# Side-chain swaps in a nanobody modelled against a HicA family toxin

The surface this nanobody covers is a patchwork of loops and helix ends on a type II toxin-antitoxin system HicA family toxin from the Parcubacteria group. It mixes small nonpolar residues with exposed backbone and acidic side chains. All structures and binding outcomes here are computed, not measured.

Target sequence: MPEEDKIQRKELWRSLNNVRQGDWEKAGKRLGLDVFRYYGKGDHYVIRDPAYPDPSDYRGLITTVDKALNKISNQKIFKQILNCGIPEDNIWRALKMLK

Starting nanobody (VHH): QVKLEESGGGLVQAGGSLRLSCAASGRIPDIYRMGWFRQTPGKERELVAAISWYNDITHYADSVKGRFTISRDNAKSTVYLQMNSLKPEDTAVYYCAAWRFGDKGLYWGPGTQVTVSS

The two are predicted to dock like this:
């Protein structure tokens, strides 16, 4: 990775505090992941591996996306999606933070 | 779209080895992960092994760890499953699968039978 791109990625990483719940919903769908909205105590979304279509199957859970997000929680969500084998730059593009 | 074609299934004695191949064609850049599922009659398909198309992340079911190895050859758009120390309980139809970007589910191959005799 060129040095200029490494600097840009560090800046994107620091700016994850700006990512909201709806941005993750759209990014998850753009990435081909299963996204469900759960109402009730603590309205949230769940992002799941489509290999496990049964929503009760714990093996399919990638992450939860709560309404109250900050940089640390957004960075955790990002890392959990990376762990599915999705390339970093595809996640940035799905978030509309990279062209 | 993506089309998947499996090969390498068959009959093998317990303790033996078999190598499955899955060639992908079509819109390959949409794929980020490929893998193998297996299914026995009356049961749901279970993930056996998966490999990321773009990095070194792999996943194995506990029942096959240490015996099966997944690998890929991006130039041939192909994934392989090396199955060693085969047991009768490995008998199943093995399906190649691909995870893709977008809002659709997985792509599936037609499946290949693996039968392990005692």
């Amino acid at each position: 990775m060129p040095e200029e791109d490494k600097i840009q990625r560090k800046e994107l990483w620091r700016s994850l505090n700006n990512v909201r719940q709806g941005d993750w919903e759209k990014a998850g769908k753009r990435l081909g992941l299963d996204v469900f909205r759960y109402y009730g105590k603590g309205d949230h979304y769940v992002i799941r591996d489509p290999a496990y279509p049964d929503p009760s199957d714990y093996r399919g859970l990638i992450t939860t996306v709560d309404k109250a997000l900050n940089k640390i929680s957004n960075q955790k969500i990002f890392k959990q999606i990376l762990n599915c084998g999705i390339p970093e730059d595809n996640i940035w593009r799905a978030l509309k933070m990279l062209k | 779209q993506v089309k998947l074609e499996e090969s390498g299934g068959g009959l093998v004695q317990a303790g033996g080895s078999l190598r499955l191949s899955c060639a992908a064609s079509g819109r390959i850049p949409d794929i980020y992960r490929m893998g193998w599922f297996r299914q026995t009659p009356g049961k749901e398909r279970e993930l056996v092994a998966a490999i990321s198309w773009y990095n070194d992340i792999t996943h194995y079911a506990d029942s096959v760890k240490g015996r099966f190895t997944i690998s890929r050859d991006n130039a041939k758009s192909t994934v392989y499953l090396q199955m060693n120390s085969l047991k009768p309980e490995d008998t199943a139809v093995y399906y190649c699968a691909a995870w893709r970007f977008g809002d659709k589910g997985l792509y599936w191959g037609p499946g290949t039978q693996v039968t392990v005799s005692s």

Numbering runs sequentially along each chain, with no antibody scheme. Initially, binder Tyr32, Ser52, Tyr54 and Ile57 cover the target's Asn83–Pro87 stretch, and binder Phe101 lies against target Leu31, Pro87 and Asn90. Binder Arg33 and Trp99 engage target Asp49, while binder Phe37, Leu47, Trp99 and Leu106 cover target Pro50–Tyr52.

Every swap is in the binder. Each mutant is built from and compared with the reference, the best design so far.

## 1. S52Y, I57Y, F101Y

S52Y, I57Y and F101Y together give a much worse predicted binder. In the reference, CDR2 residues Ser52 and Ile57 rest on target Gly85 and Asn83, and CDR3 Phe101 meets target Leu31, Pro87 and Asn90. The mutant cannot be placed reliably. Added bulk may crowd the interface, but no single swap can be blamed.

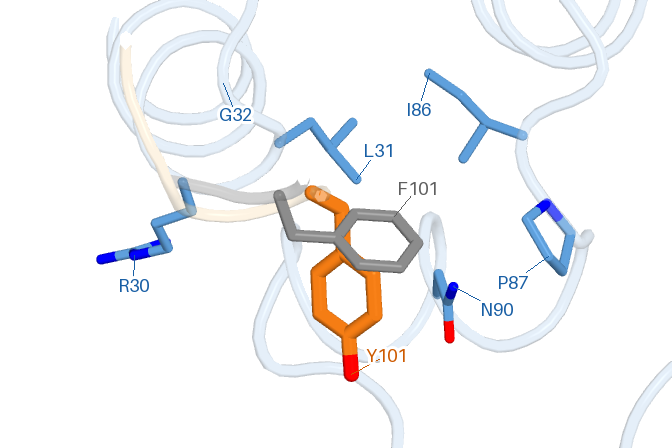
F101Y near target Leu31, Pro87 and Asn90, with the old side chain gray, the new one orange and target residues blue. These views use one predicted model apiece and draw its polar contacts as dashes; a bond that most other predictions lack is treated as absent in the text.

## 2. F101W, G102E, D103E

Mutant F101W/G102E/D103E behaves as a severely compromised binder in the model. In CDR3, Trp101 trades target Leu31 for Ile86, and Glu102 loses glycine's backbone hydrogen bond to target Arg30. Position 103 still only grazes target Gly32. Binder Arg33 gains a hydrogen bond to the target Cys84 backbone, apparently too little to compensate.

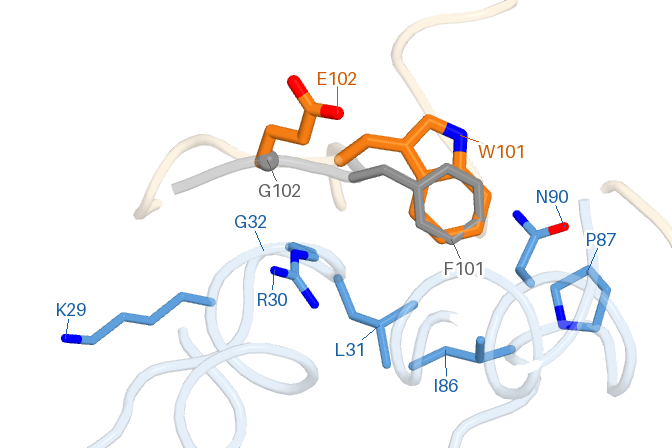
F101W and G102E near target Arg30, Leu31, Ile86, Pro87 and Asn90.

## 3. I57H, F101I, G102T

The I57H/F101I/G102T mutant is predicted to bind far worse. His57 adds a hydrogen bond to the target Asn83 backbone, but Ile101 loses target Leu31 and binder Trp99 loses target Pro50. Thr102 also forfeits the backbone bond to target Arg30, suggesting that glycine's flexibility helps CDR3 approach the target's main chain.

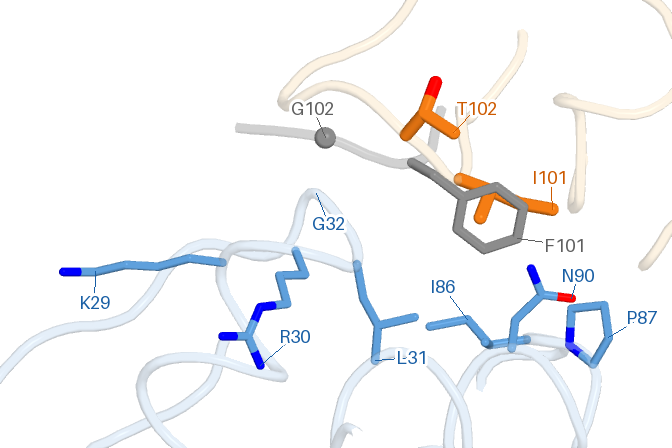
F101I and G102T near target Arg30, Leu31, Pro87 and Asn90.

## 4. H59L, W99Y, L106G

Predicted binding after H59L, W99Y and L106G is sharply reduced, and the placement becomes uncertain. CDR2 His59 only skims target Tyr52 in the reference, whereas CDR3 Trp99 hydrogen-bonds to target Asp49 and joins Leu106 over target Pro50 and Ala51. Tyrosine repositions the donor and glycine removes nonpolar cover, either of which could matter.

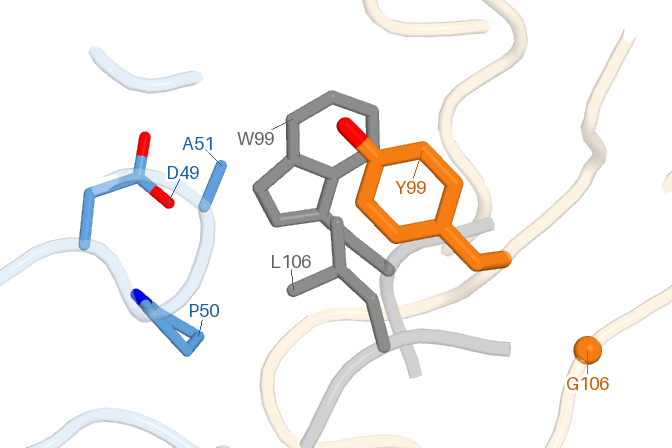
W99Y and L106G near target Asp49, Pro50 and Ala51.

## 5. R33P, S52G, L106A

Combining R33P, S52G and L106A makes a far poorer predicted binder, with no dependable pose. Proline cannot reproduce the salt bridge from CDR1 Arg33 to target Asp49. The other swaps shorten side chains that cover target Gly85, Pro50 and Ala51, so both charge pairing and fit may suffer.

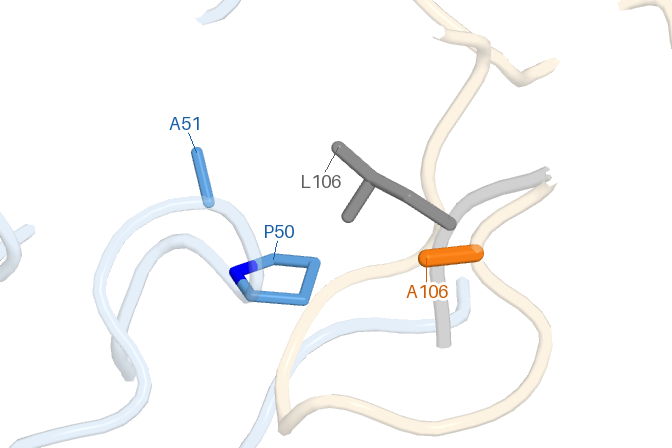
L106A near target Pro50 and Ala51, with the mutant laid onto the earlier design's pose.

## 6. Y54W, F101Y

Mutant Y54W/F101Y is modelled as a badly compromised binder whose position is unresolved. Both original rings, CDR2 Tyr54 and CDR3 Phe101, touch target Pro87. Enlarging one and adding a hydroxyl to the other may disturb this shared nonpolar contact.

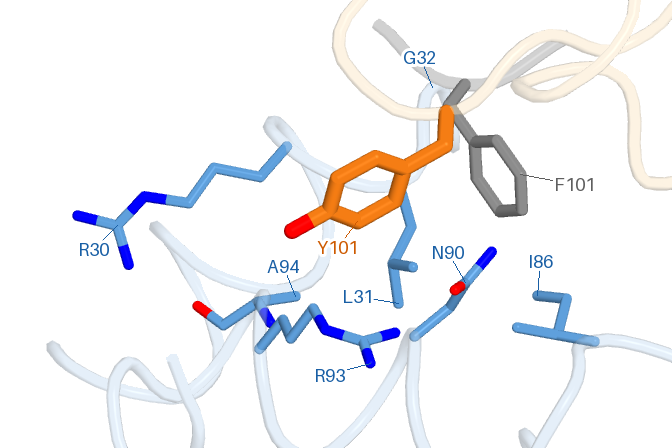
F101Y near target Leu31, Ile86 and Asn90.

## 7. S52E, Y54E

The S52E/Y54E mutant is expected to bind much more weakly, and no convincing complex emerges. The original side chains lie against target Gly85 and Pro87. Neither target residue offers a positive charge, so glutamates here would plausibly shed water without gaining a partner.

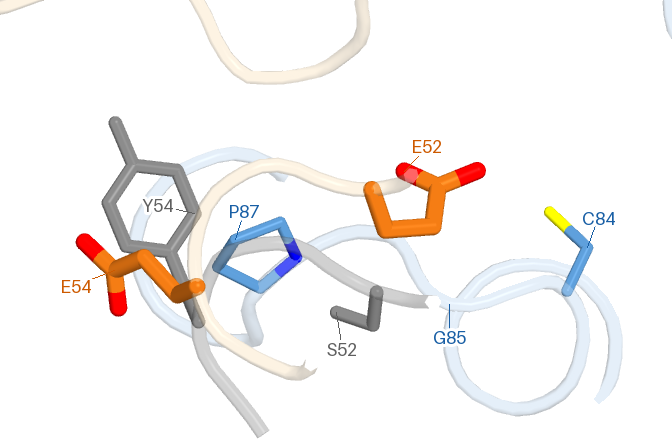
S52E and Y54E near target Cys84, Gly85 and Pro87.

## 8. Y32H, G102D, L106A

Computed binding after Y32H, G102D and L106A falls steeply, leaving the pose in doubt. The swaps alter CDR1's contact with target Ile86, the glycine bonded to target Arg30, and the cover over target Pro50 and Ala51. Histidine and alanine offer less nonpolar surface, and aspartate restricts the backbone; their effects cannot be separated.

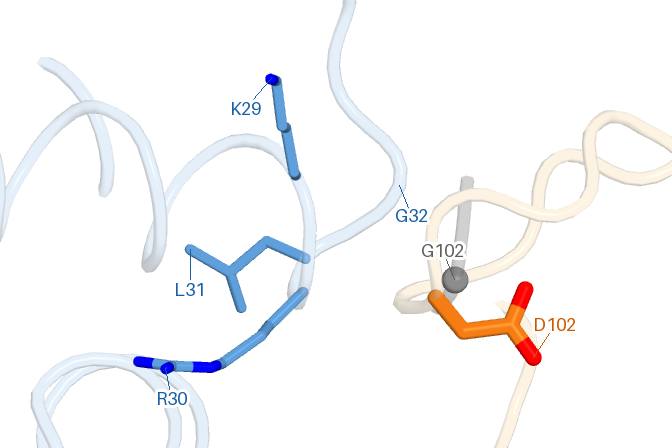
G102D near target Arg30, Leu31 and Gly32.

## 9. Y32F, R33K

Y32F with R33K gives a better predicted binder. Phe32 keeps the contact with target Ile86. Lys33 preserves the salt bridge to target Asp49, and also nestles against target Cys84 and hydrogen-bonds to its backbone. The shorter cation seems to suit this spot, although it is not tested alone. Both swaps enter the reference.

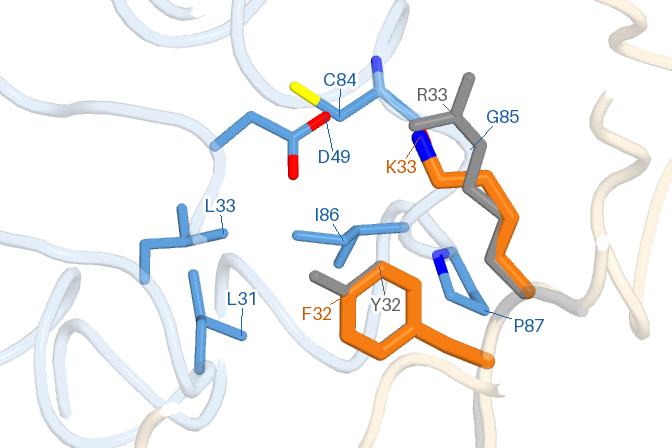
Y32F and R33K near target Asp49, Cys84 and Ile86.

## 10. K33M, S52G, L106A

Mutant K33M/S52G/L106A behaves as a greatly weakened binder in the prediction, without a settled pose. Methionine resembles lysine in shape but lacks the amine that engages target Asp49 and Cys84. Glycine removes Ser52's hydroxyl where that residue now hydrogen-bonds to the target Gly85 backbone, and alanine offers less to target Pro50 and Ala51.

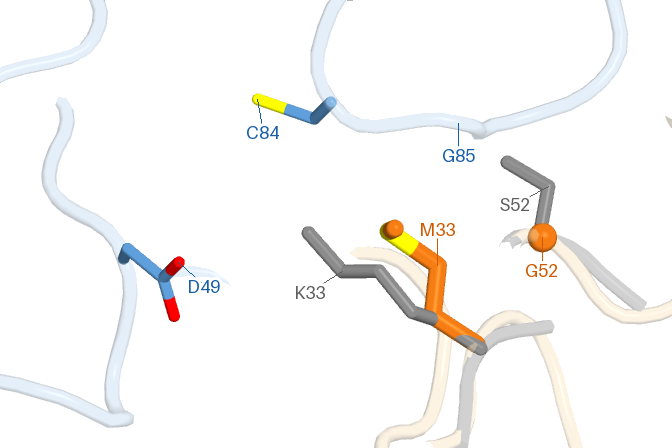
K33M and S52G near target Asp49, Cys84 and Gly85, with the mutant laid onto the earlier design's pose.

## 11. Y54F, I57F, R100L

The Y54F/I57F/R100L mutant is predicted to bind far less well and cannot be positioned with confidence. In the reference, Tyr54 meets target Pro87, Ile57 meets target Asn83 and Gly85, and CDR3 Arg100 brushes target Leu31 and Gly32. These contacts do not explain so large a drop.

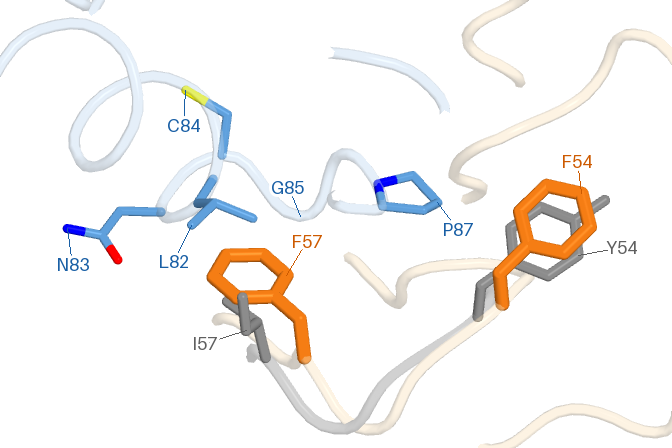
I57F and Y54F near target Asn83, Gly85 and Pro87.

## 12. F32M, R100F, F101L

Modelled binding after F32M, R100F and F101L is greatly reduced, with an uncertain pose. Aliphatic chains replace the rings against target Ile86 (binder position 32) and target Leu31 and Asn90 (binder position 101). Peripheral Arg100 also loses its charge. The responsible swap is not identifiable.

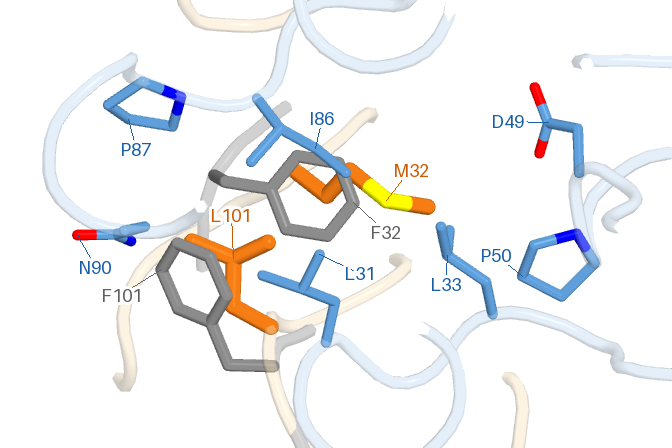
F101L and F32M near target Leu31, Ile86 and Asn90.

## 13. Y54F, N55G, L106M

Y54F, N55G and L106M yield a much worse predicted binder, with no trustworthy placement. Position 54 keeps a ring suited to target Pro87, and CDR2 Asn55 has little contact with target Gly85 to lose. Methionine may fit target Pro50 and Ala51 less well than leucine, but the contacts leave the cause open.

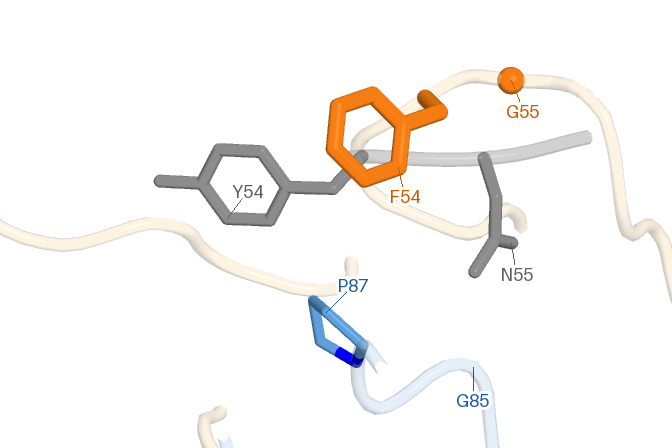
Y54F and N55G near target Gly85 and Pro87, with the mutant laid onto the earlier design's pose.

## 14. F32Y, K104R, G105D

Mutant F32Y/K104R/G105D behaves as an improved binder in the model. The restored Tyr32 still touches target Ile86, and CDR3 Asp105 makes no lasting contact. Where Lys104 only grazed the target, Arg104 leans on target Asp34 and Pro50 and forms a salt bridge with Asp34, a plausible source of the gain.

Binder Gly102 switches its backbone bond from target Arg30 to Leu31. The improvement comes despite binder Trp99 losing target Pro50, binder Phe101 losing target Leu31, and binder Glu44 approaching the like-charged target Asp54. This mutant becomes the reference.

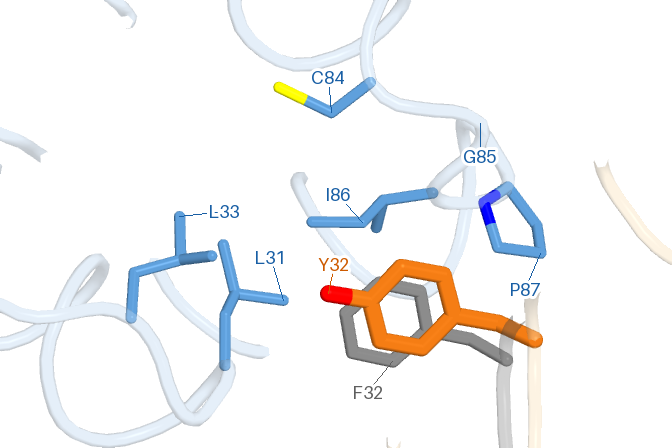
F32Y near target Cys84, Gly85 and Ile86.

## 15. I57G, R104P

The I57G/R104P mutant is expected to bind far worse. Gly57 loses hold of target Asn83, and Pro104 gives up the salt bridge to target Asp34. The binder shifts, and its Lys33 no longer rests on target Cys84. Binder Glu44 moves away from target Asp54 and Asp57, but that relief seems insufficient.

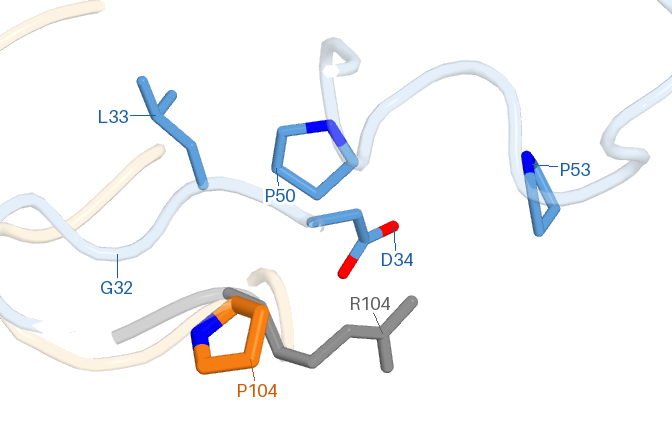
R104P near target Asp34 and Pro50.

## 16. N55Q, R104T, L106I

Predicted binding after N55Q, R104T and L106I drops heavily, and the complex is poorly defined. Asn55 sits at the margin near target Gly85. Short, neutral threonine cannot replace Arg104's salt bridge to target Asp34, and isoleucine's earlier branch may fit target Pro50 and Ala51 poorly.

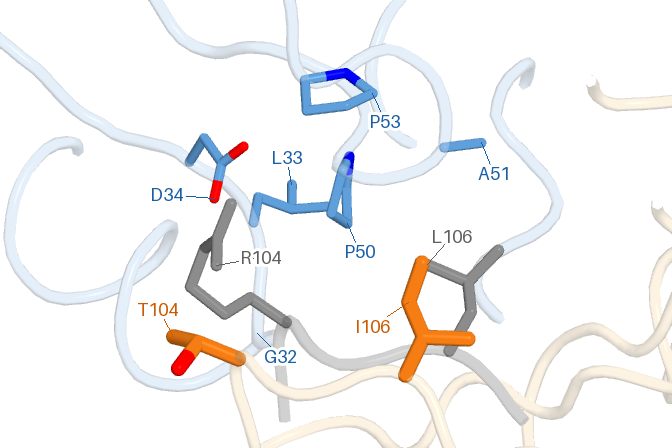
R104T and L106I near target Asp34, Pro50 and Ala51.

## 17. F101L, D103E

F101L with D103E gives a better predicted binder. Leu101 keeps target Asn90 but releases Pro87, and position 103 remains marginal beside target Leu31 and Gly32. Binder Tyr32 gains target Gly85, while binder Arg104 loses its close fit against target Asp34 and Pro50 but retains the salt bridge.

These contacts do not clearly explain the gain. Both swaps also appear in poorer mutants (2 and 12), so context evidently matters. The pair is carried forward.

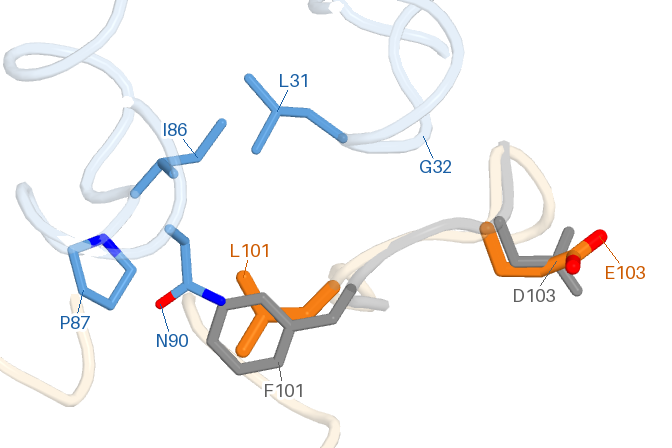
F101L and D103E near target Leu31, Gly32, Pro87 and Asn90.

## 18. Y32N, L101F, L106F

Mutant Y32N/L101F/L106F is modelled as a strongly compromised binder, lacking a reliable pose. Asparagine removes the ring covering target Gly85 and Ile86, and Phe106 adds bulk at target Pro50 and Ala51. Phe101, in place of the leucine at target Asn90, occurs in earlier references and is a less likely cause.

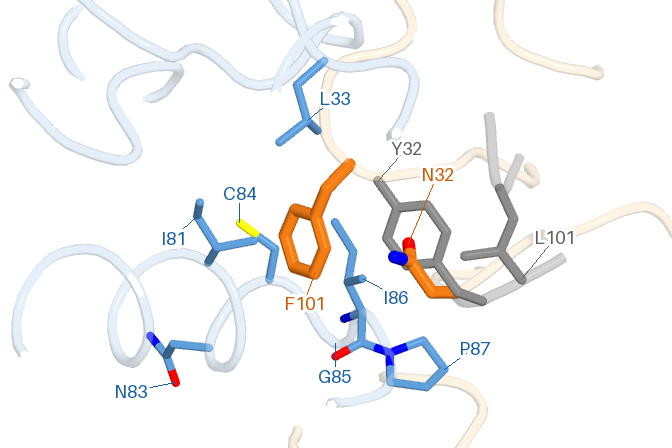
L101F and Y32N near target Gly85, Ile86 and Pro87, with the mutant laid onto the earlier design's pose.

## 19. N55Y, L101R, L106I

The N55Y/L101R/L106I mutant is predicted to bind much worse, and its placement is unclear. Tyrosine adds bulk where Asn55 skirts target Gly85 and Ile86, arginine brings charge to the contact with target Asn90, and isoleucine reshapes the cover over target Pro50 and Ala51. Any of these could contribute.

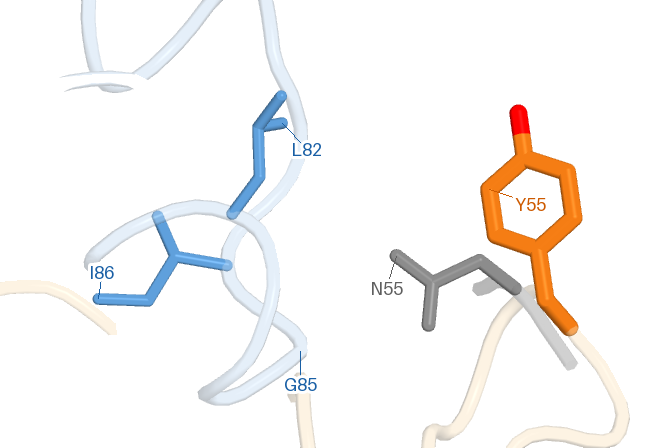
N55Y near target Gly85 and Ile86, with the mutant laid onto the earlier design's pose.

## Final design

Mutant 17 is the best overall, with a confidently modelled interface and far better predicted binding than the start. It carries R33K, F101L, D103E, K104R and G105D.

Final sequence: QVKLEESGGGLVQAGGSLRLSCAASGRIPDIYKMGWFRQTPGKERELVAAISWYNDITHYADSVKGRFTISRDNAKSTVYLQMNSLKPEDTAVYYCAAWRLGERDLYWGPGTQVTVSS

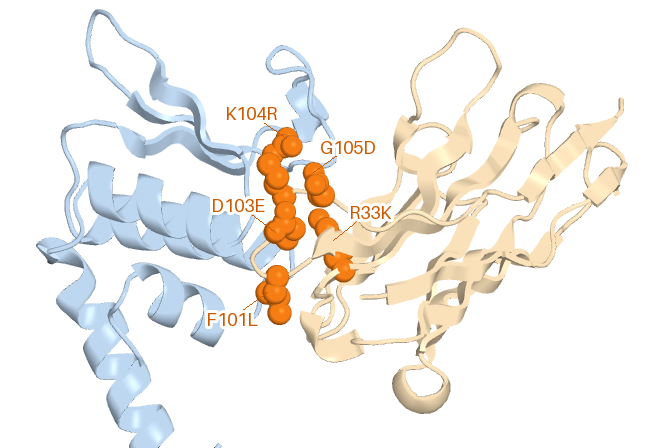
The final complex, with the target pale blue, the binder pale orange and side chains that differ from the start as orange spheres.

## What the predictions favor

The predictions favor specific polar anchors surrounded by closely fitted side chains. Binder Lys33 hydrogen-bonds to the target Cys84 backbone, although its earlier salt bridge to target Asp49 is not evident in the final model. Binder Trp99 donates a hydrogen bond to Asp49, Arg104 pairs with target Asp34, and flexible Gly102 bonds to the target Leu31 backbone.

Around these anchors, the favored binder has aromatic rings at 32 and 54 for target Ile86 and Pro87, a small serine at 52 for target Gly85, and aliphatic chains at 57 and 101 for target Asn83 and Asn90. Binder Leu106 covers target Pro50 and Ala51, helped at Ala51 by framework Phe37.

The predictions argue against removing the positive charge at binder 33 or 104, adding a side chain at 102, placing acids at 52 and 54, or replacing Leu106. Because every mutant combines swaps, these preferences remain inferences about individual positions.